The surface covered by the binder lay mainly on the β-strands of 50S ribosomal protein L21 from a Thermoleophilia bacterium, and extended onto neighboring loops. The binder was a helical miniprotein of 76 residues. All structures and binding effects described here were predicted by computation, and none was measured in the laboratory.

Target sequence, possibly a single domain of the protein: MYAVIEIAGKQQRVDQGRWFLVDQPEEQELETRVLLVVDGDKVVTGDDALKAKITLSKAGTVRIRGKRSMKFKTKEARSQKRMLGYRRTLVKVTCDKIAL

Starting binder sequence: SEEEEEEDDGGFLKKVAEAVDKILKLAKKNPKAAKKELEKSKEKLVKLAKSREQKDFVKDAFEKVLKIIKKLMKKS

This is the structural model for those sequences.
Amino acid sequence: MYAVIEIAGKQQRVDQGRWFLVDQPEEQELETRVLLVVDGDKVVTGDDALKAKITLSKAGTVRIRGKRSMKFKTKEARSQKRMLGYRRTLVKVTCDKIAL
Amino acid sequence: SEEEEEEDDGGFLKKVAEAVDKILKLAKKNPKAAKKELEKSKEKLVKLAKSREQKDFVKDAFEKVLKIIKKLMKKS
């Protein structure tokens, strides 16, 4: 059972019982909108997906070295990025339950 | 430099959700047409996917939608 939700301005696949990372401040509440739910052979979208309820839990934070998403592109000097905040903190969120 | 192209899916997951919705609505009216549209949309979205996980997601979701369509075809 999994869902696609919109959280923090991005779409995210969430699986029941698994965790994912959210790029938002730790103190900010988790605001979500359900776009799609797949439960076995049942597929729910549109207005019916809005009726789904997702239980999320904050499970701490994760620090990543800044620009982790850039590791495939460049390894030369990172001097241009030293002013932009070197470390990013992401909120670790566990999907506890997806209910239709 | 820029941010690594921002691992932004370009709204891929949203596009998949919208395609599924469209296909399921069509299936209520014409299951055979919905099956053709599903095959077309699946091919497009698999080609658009940037990772193996995205491709596997599209394949899984559309397989389940196809099962729904086949049930509708048997009842008609």

At the outset, the binder's first helix set L13 against target V4, Q11 and Q12, and its third helix set F57 against target Y2, V4 and L36. Each mutant was built from the best design so far, termed the template, and compared with it.

The first mutant combined E to Q at position 2, D to Y at position 9 and F to V at position 57, and its predicted recognition of the target was about equal to the template's. Binder Q2 grazed target R88, and Y9 found no lasting partner. The smaller V57 gave up target Y2, V4 and L36 for R13 as the binder shifted, a rearrangement that may have offset the loss of the ring.

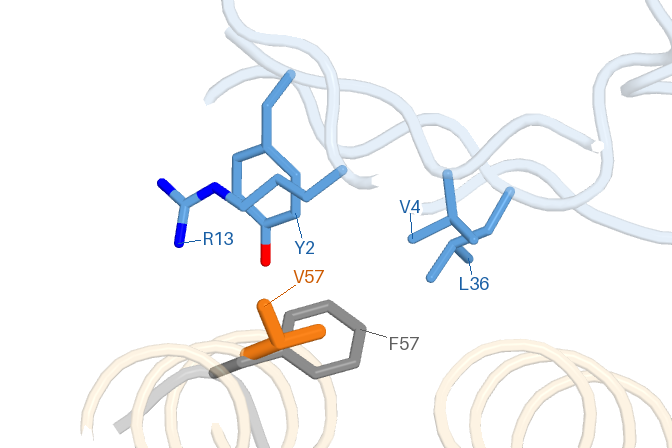
F to V at position 57 beside target Y2, V4, R13 and L36, with the old side chain gray, the new one orange and target residues blue. The close-ups each come from a single predicted structure, whose polar contacts are dashed; only those that persist from model to model count as bonds in the text.

For the binder carrying L to H at position 13 and F to Y at position 57, the modelled association was disfavored relative to the template. The binder moved, with H13 losing target V4, Y57 losing target L36, and both reaching target R13. Each edit brought a polar group to a hydrophobic patch, a plausible cost that could not be assigned to either alone.

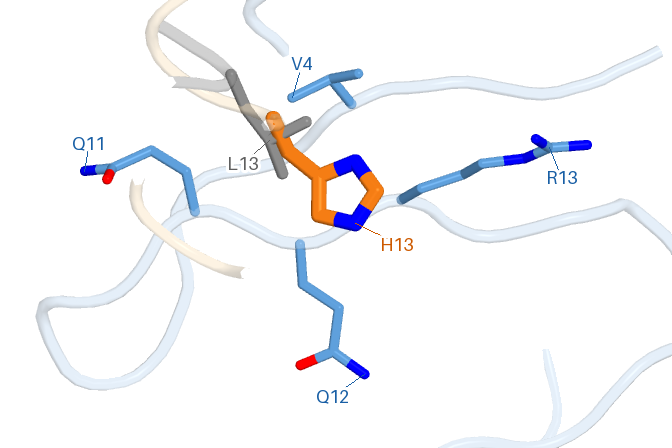
L to H at position 13, with target V4, Q11, Q12 and R13.

With S to N at position 1 and L to N at position 13, predicted affinity stayed level. Residue 1 remained free. Binder N13 lost target Q12 but stayed against V4 and Q11, hydrogen-bonding to the latter's backbone. Binder A17 and V20 also gained target L36, and F57 gained target R13, so new contacts may have compensated for the missing leucine.

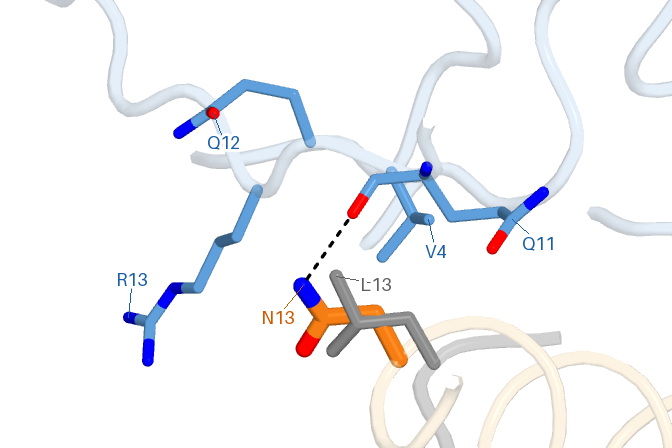
L to N at position 13, with target V4, Q11, Q12 and R13.

In the mutant with D to N at position 8, A to V at position 61 and V to T at position 65, predicted recognition improved over the template. In the third helix, A61 had only brushed target Y2, whereas V61 rested against both Y2 and L36. Binder T65 loosened the contact with target V43, and loop residue 8 stayed unengaged. Fuller hydrophobic packing by valine was the likeliest explanation, although the edits were made together. All three entered the template.

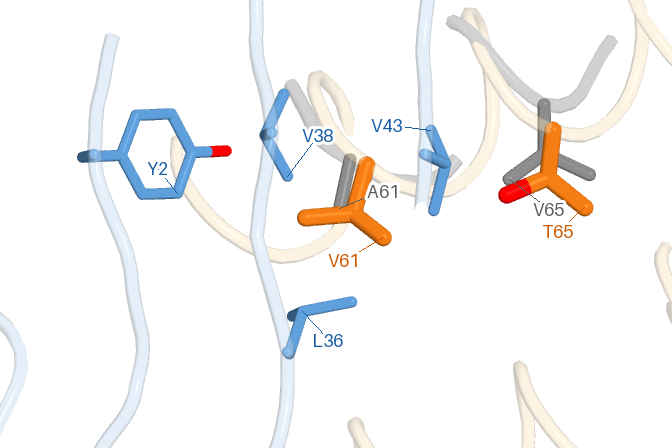
A to V at position 61 and V to T at position 65, with target Y2, L36, V38 and V43.

For the binder carrying E to W at position 7, the computed association was on par with the template. The indole gave this previously unengaged loop position a contact with target R13, and binder K14 no longer lay near the like charge of target R33. Binder F57 lost target L36, however, which may have cancelled any benefit.

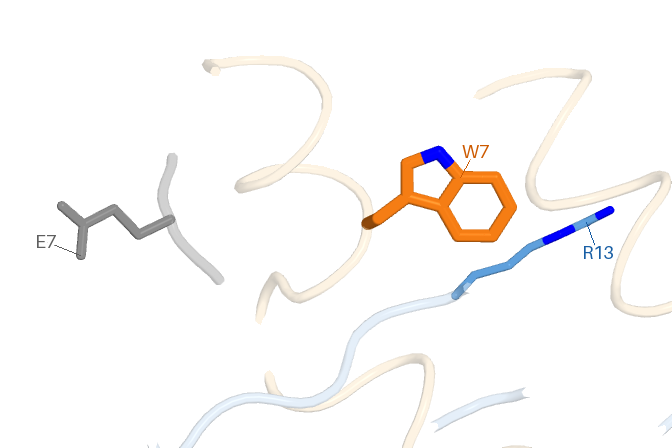
E to W at position 7 near target R13, with the old binder overlaid on the new pose.

After E to Q at position 3 and D to S at position 21, predicted affinity was essentially unchanged. Binder residue 3 lost a glancing contact with target K67. In the first helix, S21 still touched target T45 but lacked the aspartate's hydrogen bond, suggesting that this bond was dispensable here.

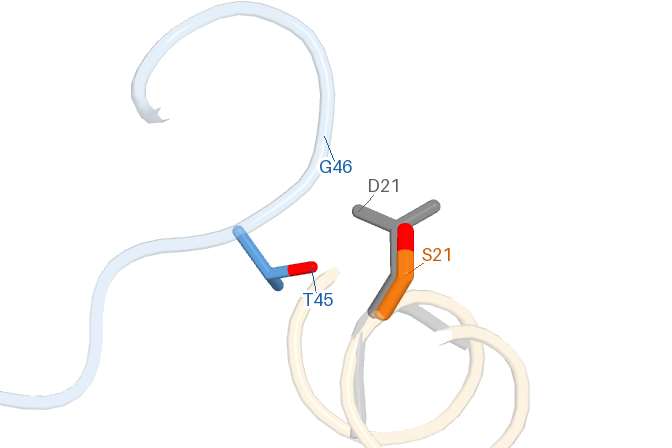
D to S at position 21, with target T45 and G46.

In the mutant with S to W at position 1, E to Y at position 7 and D to Q at position 21, modelled recognition was poorer than in the template. The aromatic residues only skimmed the target, W1 at R87 and Y7 at K10 and L21. Binder Q21 lay against target T45 and G46 without the hydrogen bond, and K14 was no longer close to target R33. Since serine had shed the same bond without evident cost, its loss alone was an unconvincing explanation.

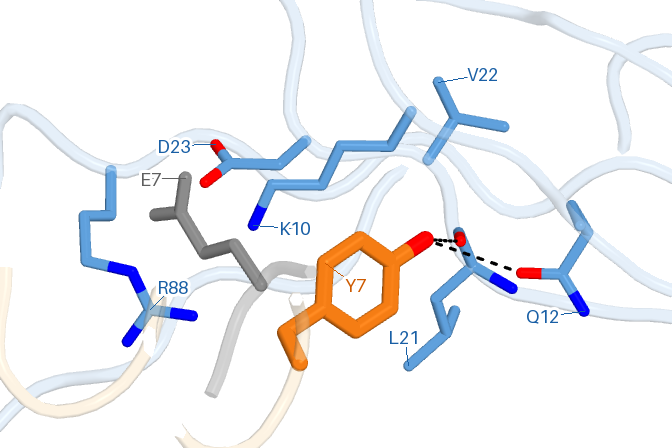
E to Y at position 7, with target residues including K10, Q12 and L21.

For the binder carrying L to M at position 24, the predicted association matched the template's. Both side chains made only light contact with target V43 and T45, as might be expected of similarly sized hydrophobic residues at the edge of an interface.

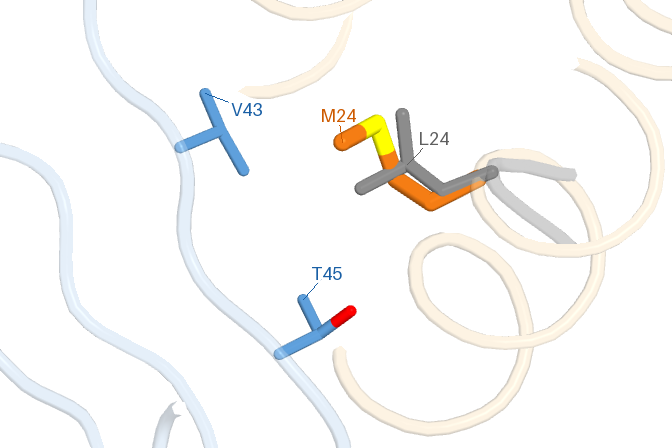
L to M at position 24, with target V43 and T45.

With D to S at position 21, T to Y at position 65 and I to H at position 68, predicted affinity fell sharply. Binder Y65 leaned on target V43, while H68 lost the contact that isoleucine had made there. Binder S21 only grazed target T45, which L24 now met more fully, and K14 again left the vicinity of target R33. Serine had been tolerated earlier, so suspicion fell on the bulky tyrosine, the more polar histidine, or both, near a small hydrophobic target residue.

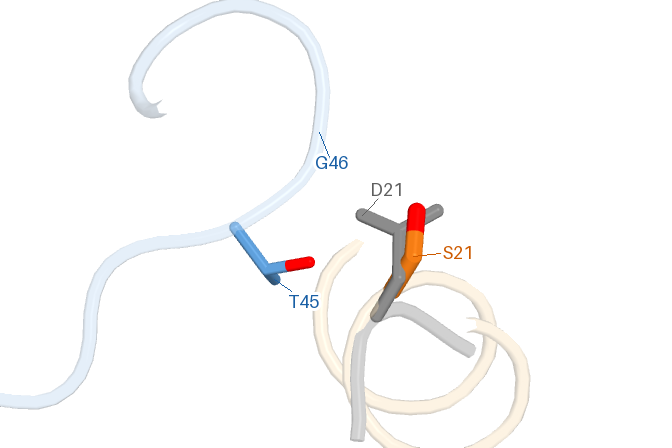
D to S at position 21, with target T45 and G46.

In the mutant with E to N at position 4 and K to L at position 14, computed recognition was better than in the template. Binder residue 4 kept its faint contact with target K67. Leucine preserved the lysine's packing against target Q11 while removing a positive charge near target R33. Relief of repulsion was a reasonable inference, though unproven, as earlier mutants had lost that proximity without benefit. Both edits were carried forward.

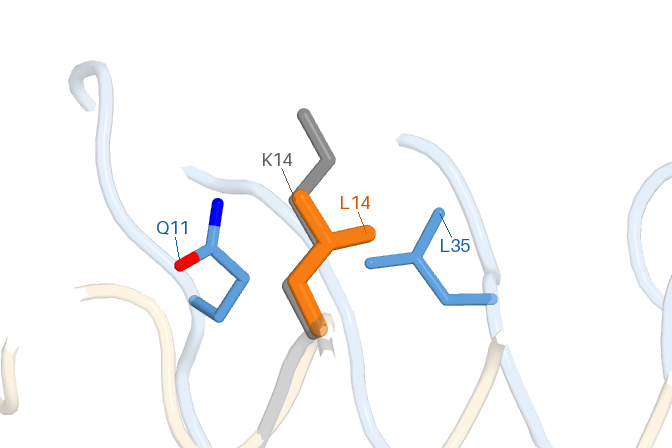
K to L at position 14, with target Q11 and L35.

For the binder carrying V to S at position 61, the predicted association was weaker than the template's. Valine had fitted against target Y2 and L36, but serine merely brushed Y2, V38 and V43, and binder K64 lost its hydrogen bond to the target G40 backbone. This single edit suggested that a small polar side chain left a hydrophobic site underfilled.

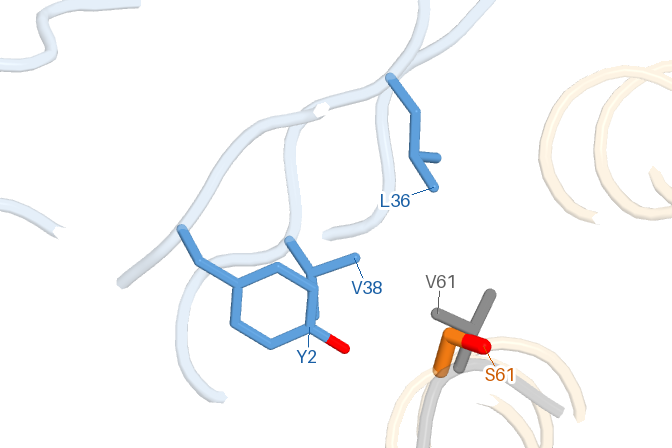
V to S at position 61, with target Y2, L36 and V38.

With M to I at position 73, predicted affinity rose. Neither residue, near the end of the binder's third helix, made sustained contact with the target, so the contacts did not explain the gain. The edit joined the template.

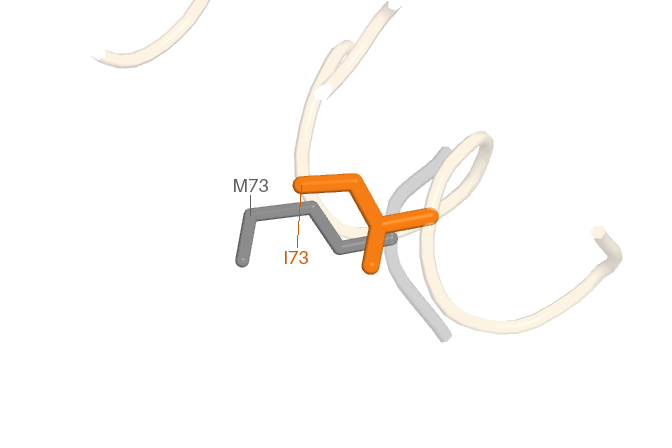
M to I at position 73, with no target residue near enough to be drawn.

In the mutant with E to L at position 7, E to L at position 37 and K to R at position 71, modelled recognition was comparable to the template's. Only L7 of the three reached the target, at R13. The binder repositioned, and its N4 formed hydrogen bonds to target Q12 and the Q11 backbone. Meanwhile binder F57 lost target L36 and V61 lost target Y2, an apparent trade of helix contacts for loop contacts.

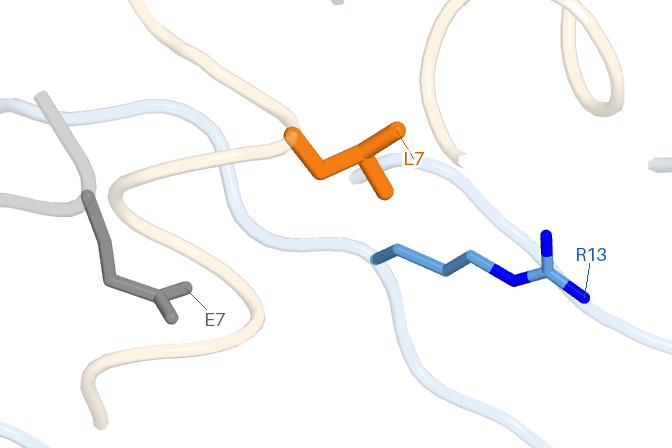
E to L at position 7 near target R13, with the old binder overlaid on the new pose.

For the binder carrying A to V at position 17 and L to M at position 48, the expected association was on par with the template. Alanine had lightly touched target L35, L36 and T45, whereas valine nestled against V4, L35 and L36. Binder V61 lost target L36 in turn, perhaps balancing that gain. Residue 48, in the second helix, stayed clear of the target.

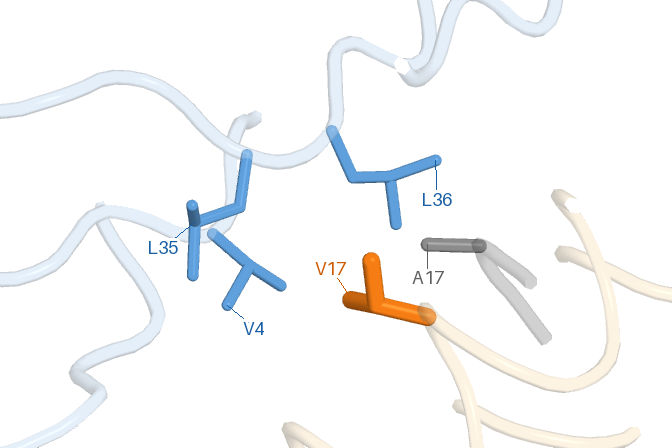
A to V at position 17, with target V4, L35 and L36.

With E to L at position 7 alone, predicted affinity remained flat. Binder L7 again met target R13, N4 again bonded to target Q11 and Q12, and V61 again lost target Y2. The leucine therefore sufficed to produce much of the earlier trade.

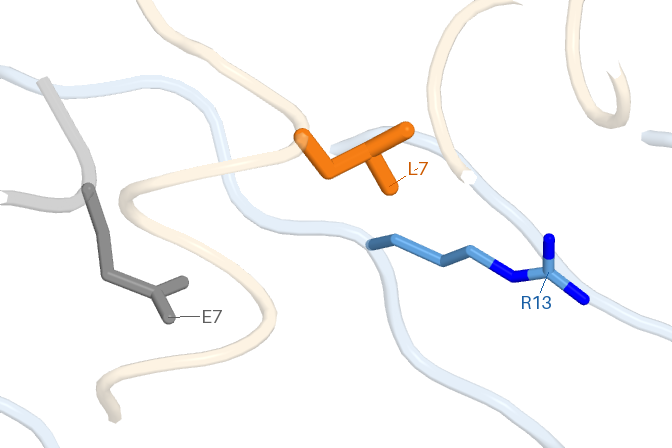
E to L at position 7 beside target R13, with the old binder superimposed on the new pose.

In the mutant with F to W at position 57 and V to I at position 61, predicted recognition fell below that of the template. Binder W57 kept target Y2 and V4 and hydrogen-bonded to Y2, but lost L36. Binder I61 kept target L36 and exchanged Y2 for V38. Elsewhere, binder D60 lost its hydrogen bond to target Y2, and L13 lost target V4. Enlarging both residues may have overcrowded the patch.

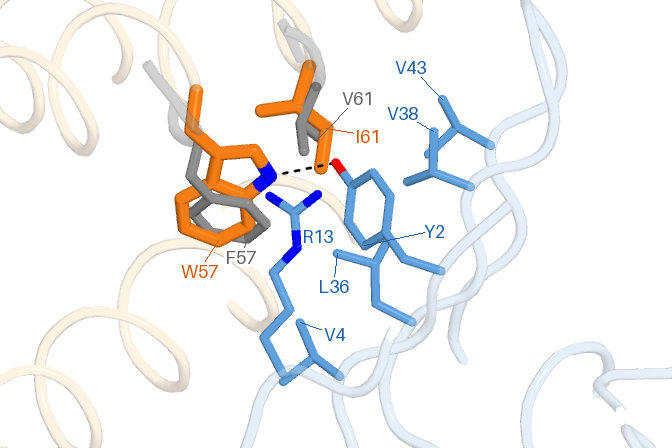
F to W at position 57 and V to I at position 61, with target Y2, V4, R13, L36, V38 and V43.

For the binder carrying E to N at position 2 and A to V at position 17, the computed association resembled the template's. Residue 2 had no regular partner before or after. Binder V17 once more engaged target V4, L35 and L36 while V61 lost L36, as though the two valines competed for it.

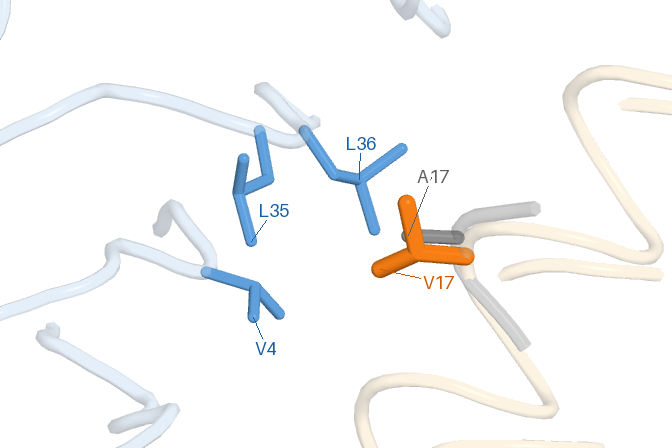
A to V at position 17, with target V4, L35 and L36.

With A to V at position 17 and K to R at position 71, predicted affinity was about the same. Binder R71 stayed away from the target, and V17 made its usual contacts, this time without V61 losing target L36. Competition thus could not be the whole explanation, and extra packing at position 17 seemed to add little.

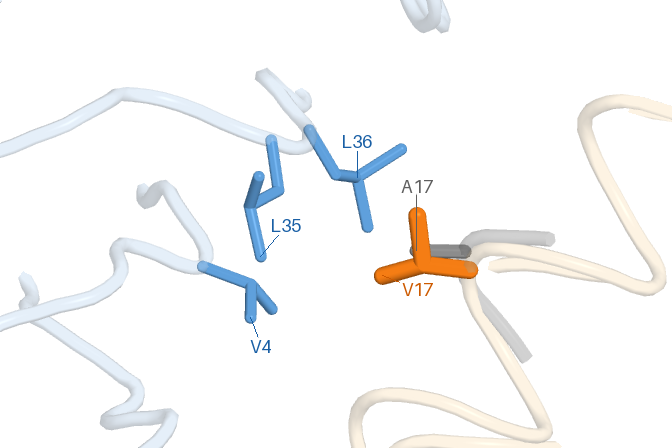
A to V at position 17, shown against target V4, L35 and L36.

In the mutant with D to Y at position 60, modelled recognition was far poorer than in the template. The aspartate's hydrogen bond to target Y2 gave way to simple packing. Binder F57 exchanged target L36 for R13, K64 traded its bond to the target G40 backbone for a salt bridge with D41, and A17 gained target L35. The new contacts evidently did not compensate, suggesting that a compact hydrogen-bond acceptor suited this position better than a large ring.

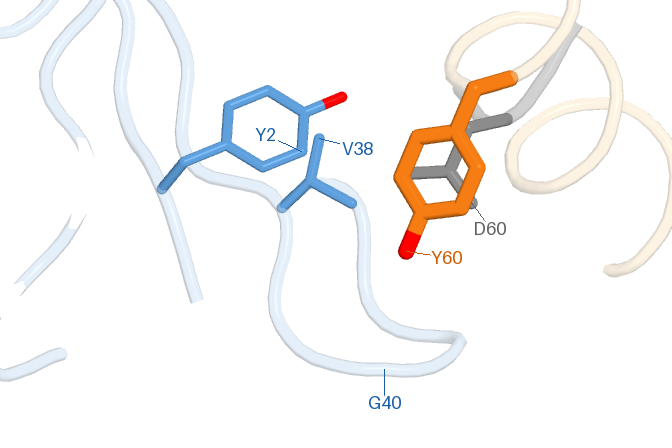
D to Y at position 60, with target Y2, V38 and G40.

The best design overall was the template carrying N4, N8, L14, V61, T65 and I73. It was predicted to bind far better than the starting design, and its interface was modelled with confidence.

Final binder sequence: SEENEEENDGGFLLKVAEAVDKILKLAKKNPKAAKKELEKSKEKLVKLAKSREQKDFVKDVFEKTLKIIKKLIKKS

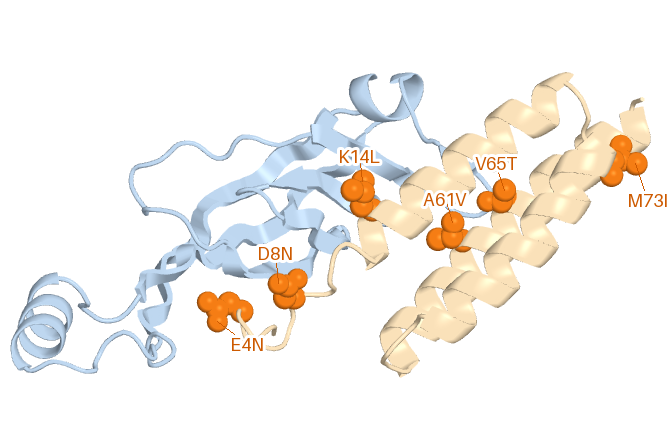
The final complex, with the target pale blue, the binder pale orange and side chains that differ from the start as orange spheres.

Taken together, the predictions favored a closely fitted hydrophobic center over target Y2, V4 and L36, supplied by binder F57 and V61, with L13 alongside at target V4 and Q11 to R13. Around it, they favored aspartate at position 60 to hydrogen-bond with target Y2, an uncharged leucine at position 14 against target Q11, and an aliphatic residue at position 68 against target V43. Binder K64 and K67 completed the rim, bonding to the target G40 backbone and pairing with target D41, respectively, although neither was varied. Isoleucine was preferred at position 73 without an evident interface role.

Positions 7, 17, 21 and 24 tolerated some substitution, as did 13 and 57 when other contacts formed, but added contacts alone did not ensure stronger predicted binding. The predictions argued most directly against tyrosine at position 60 and serine at position 61. They also disfavored joint enlargement of residues 57 and 61, and the combinations that placed histidine and tyrosine at positions 13 and 57 or at positions 68 and 65.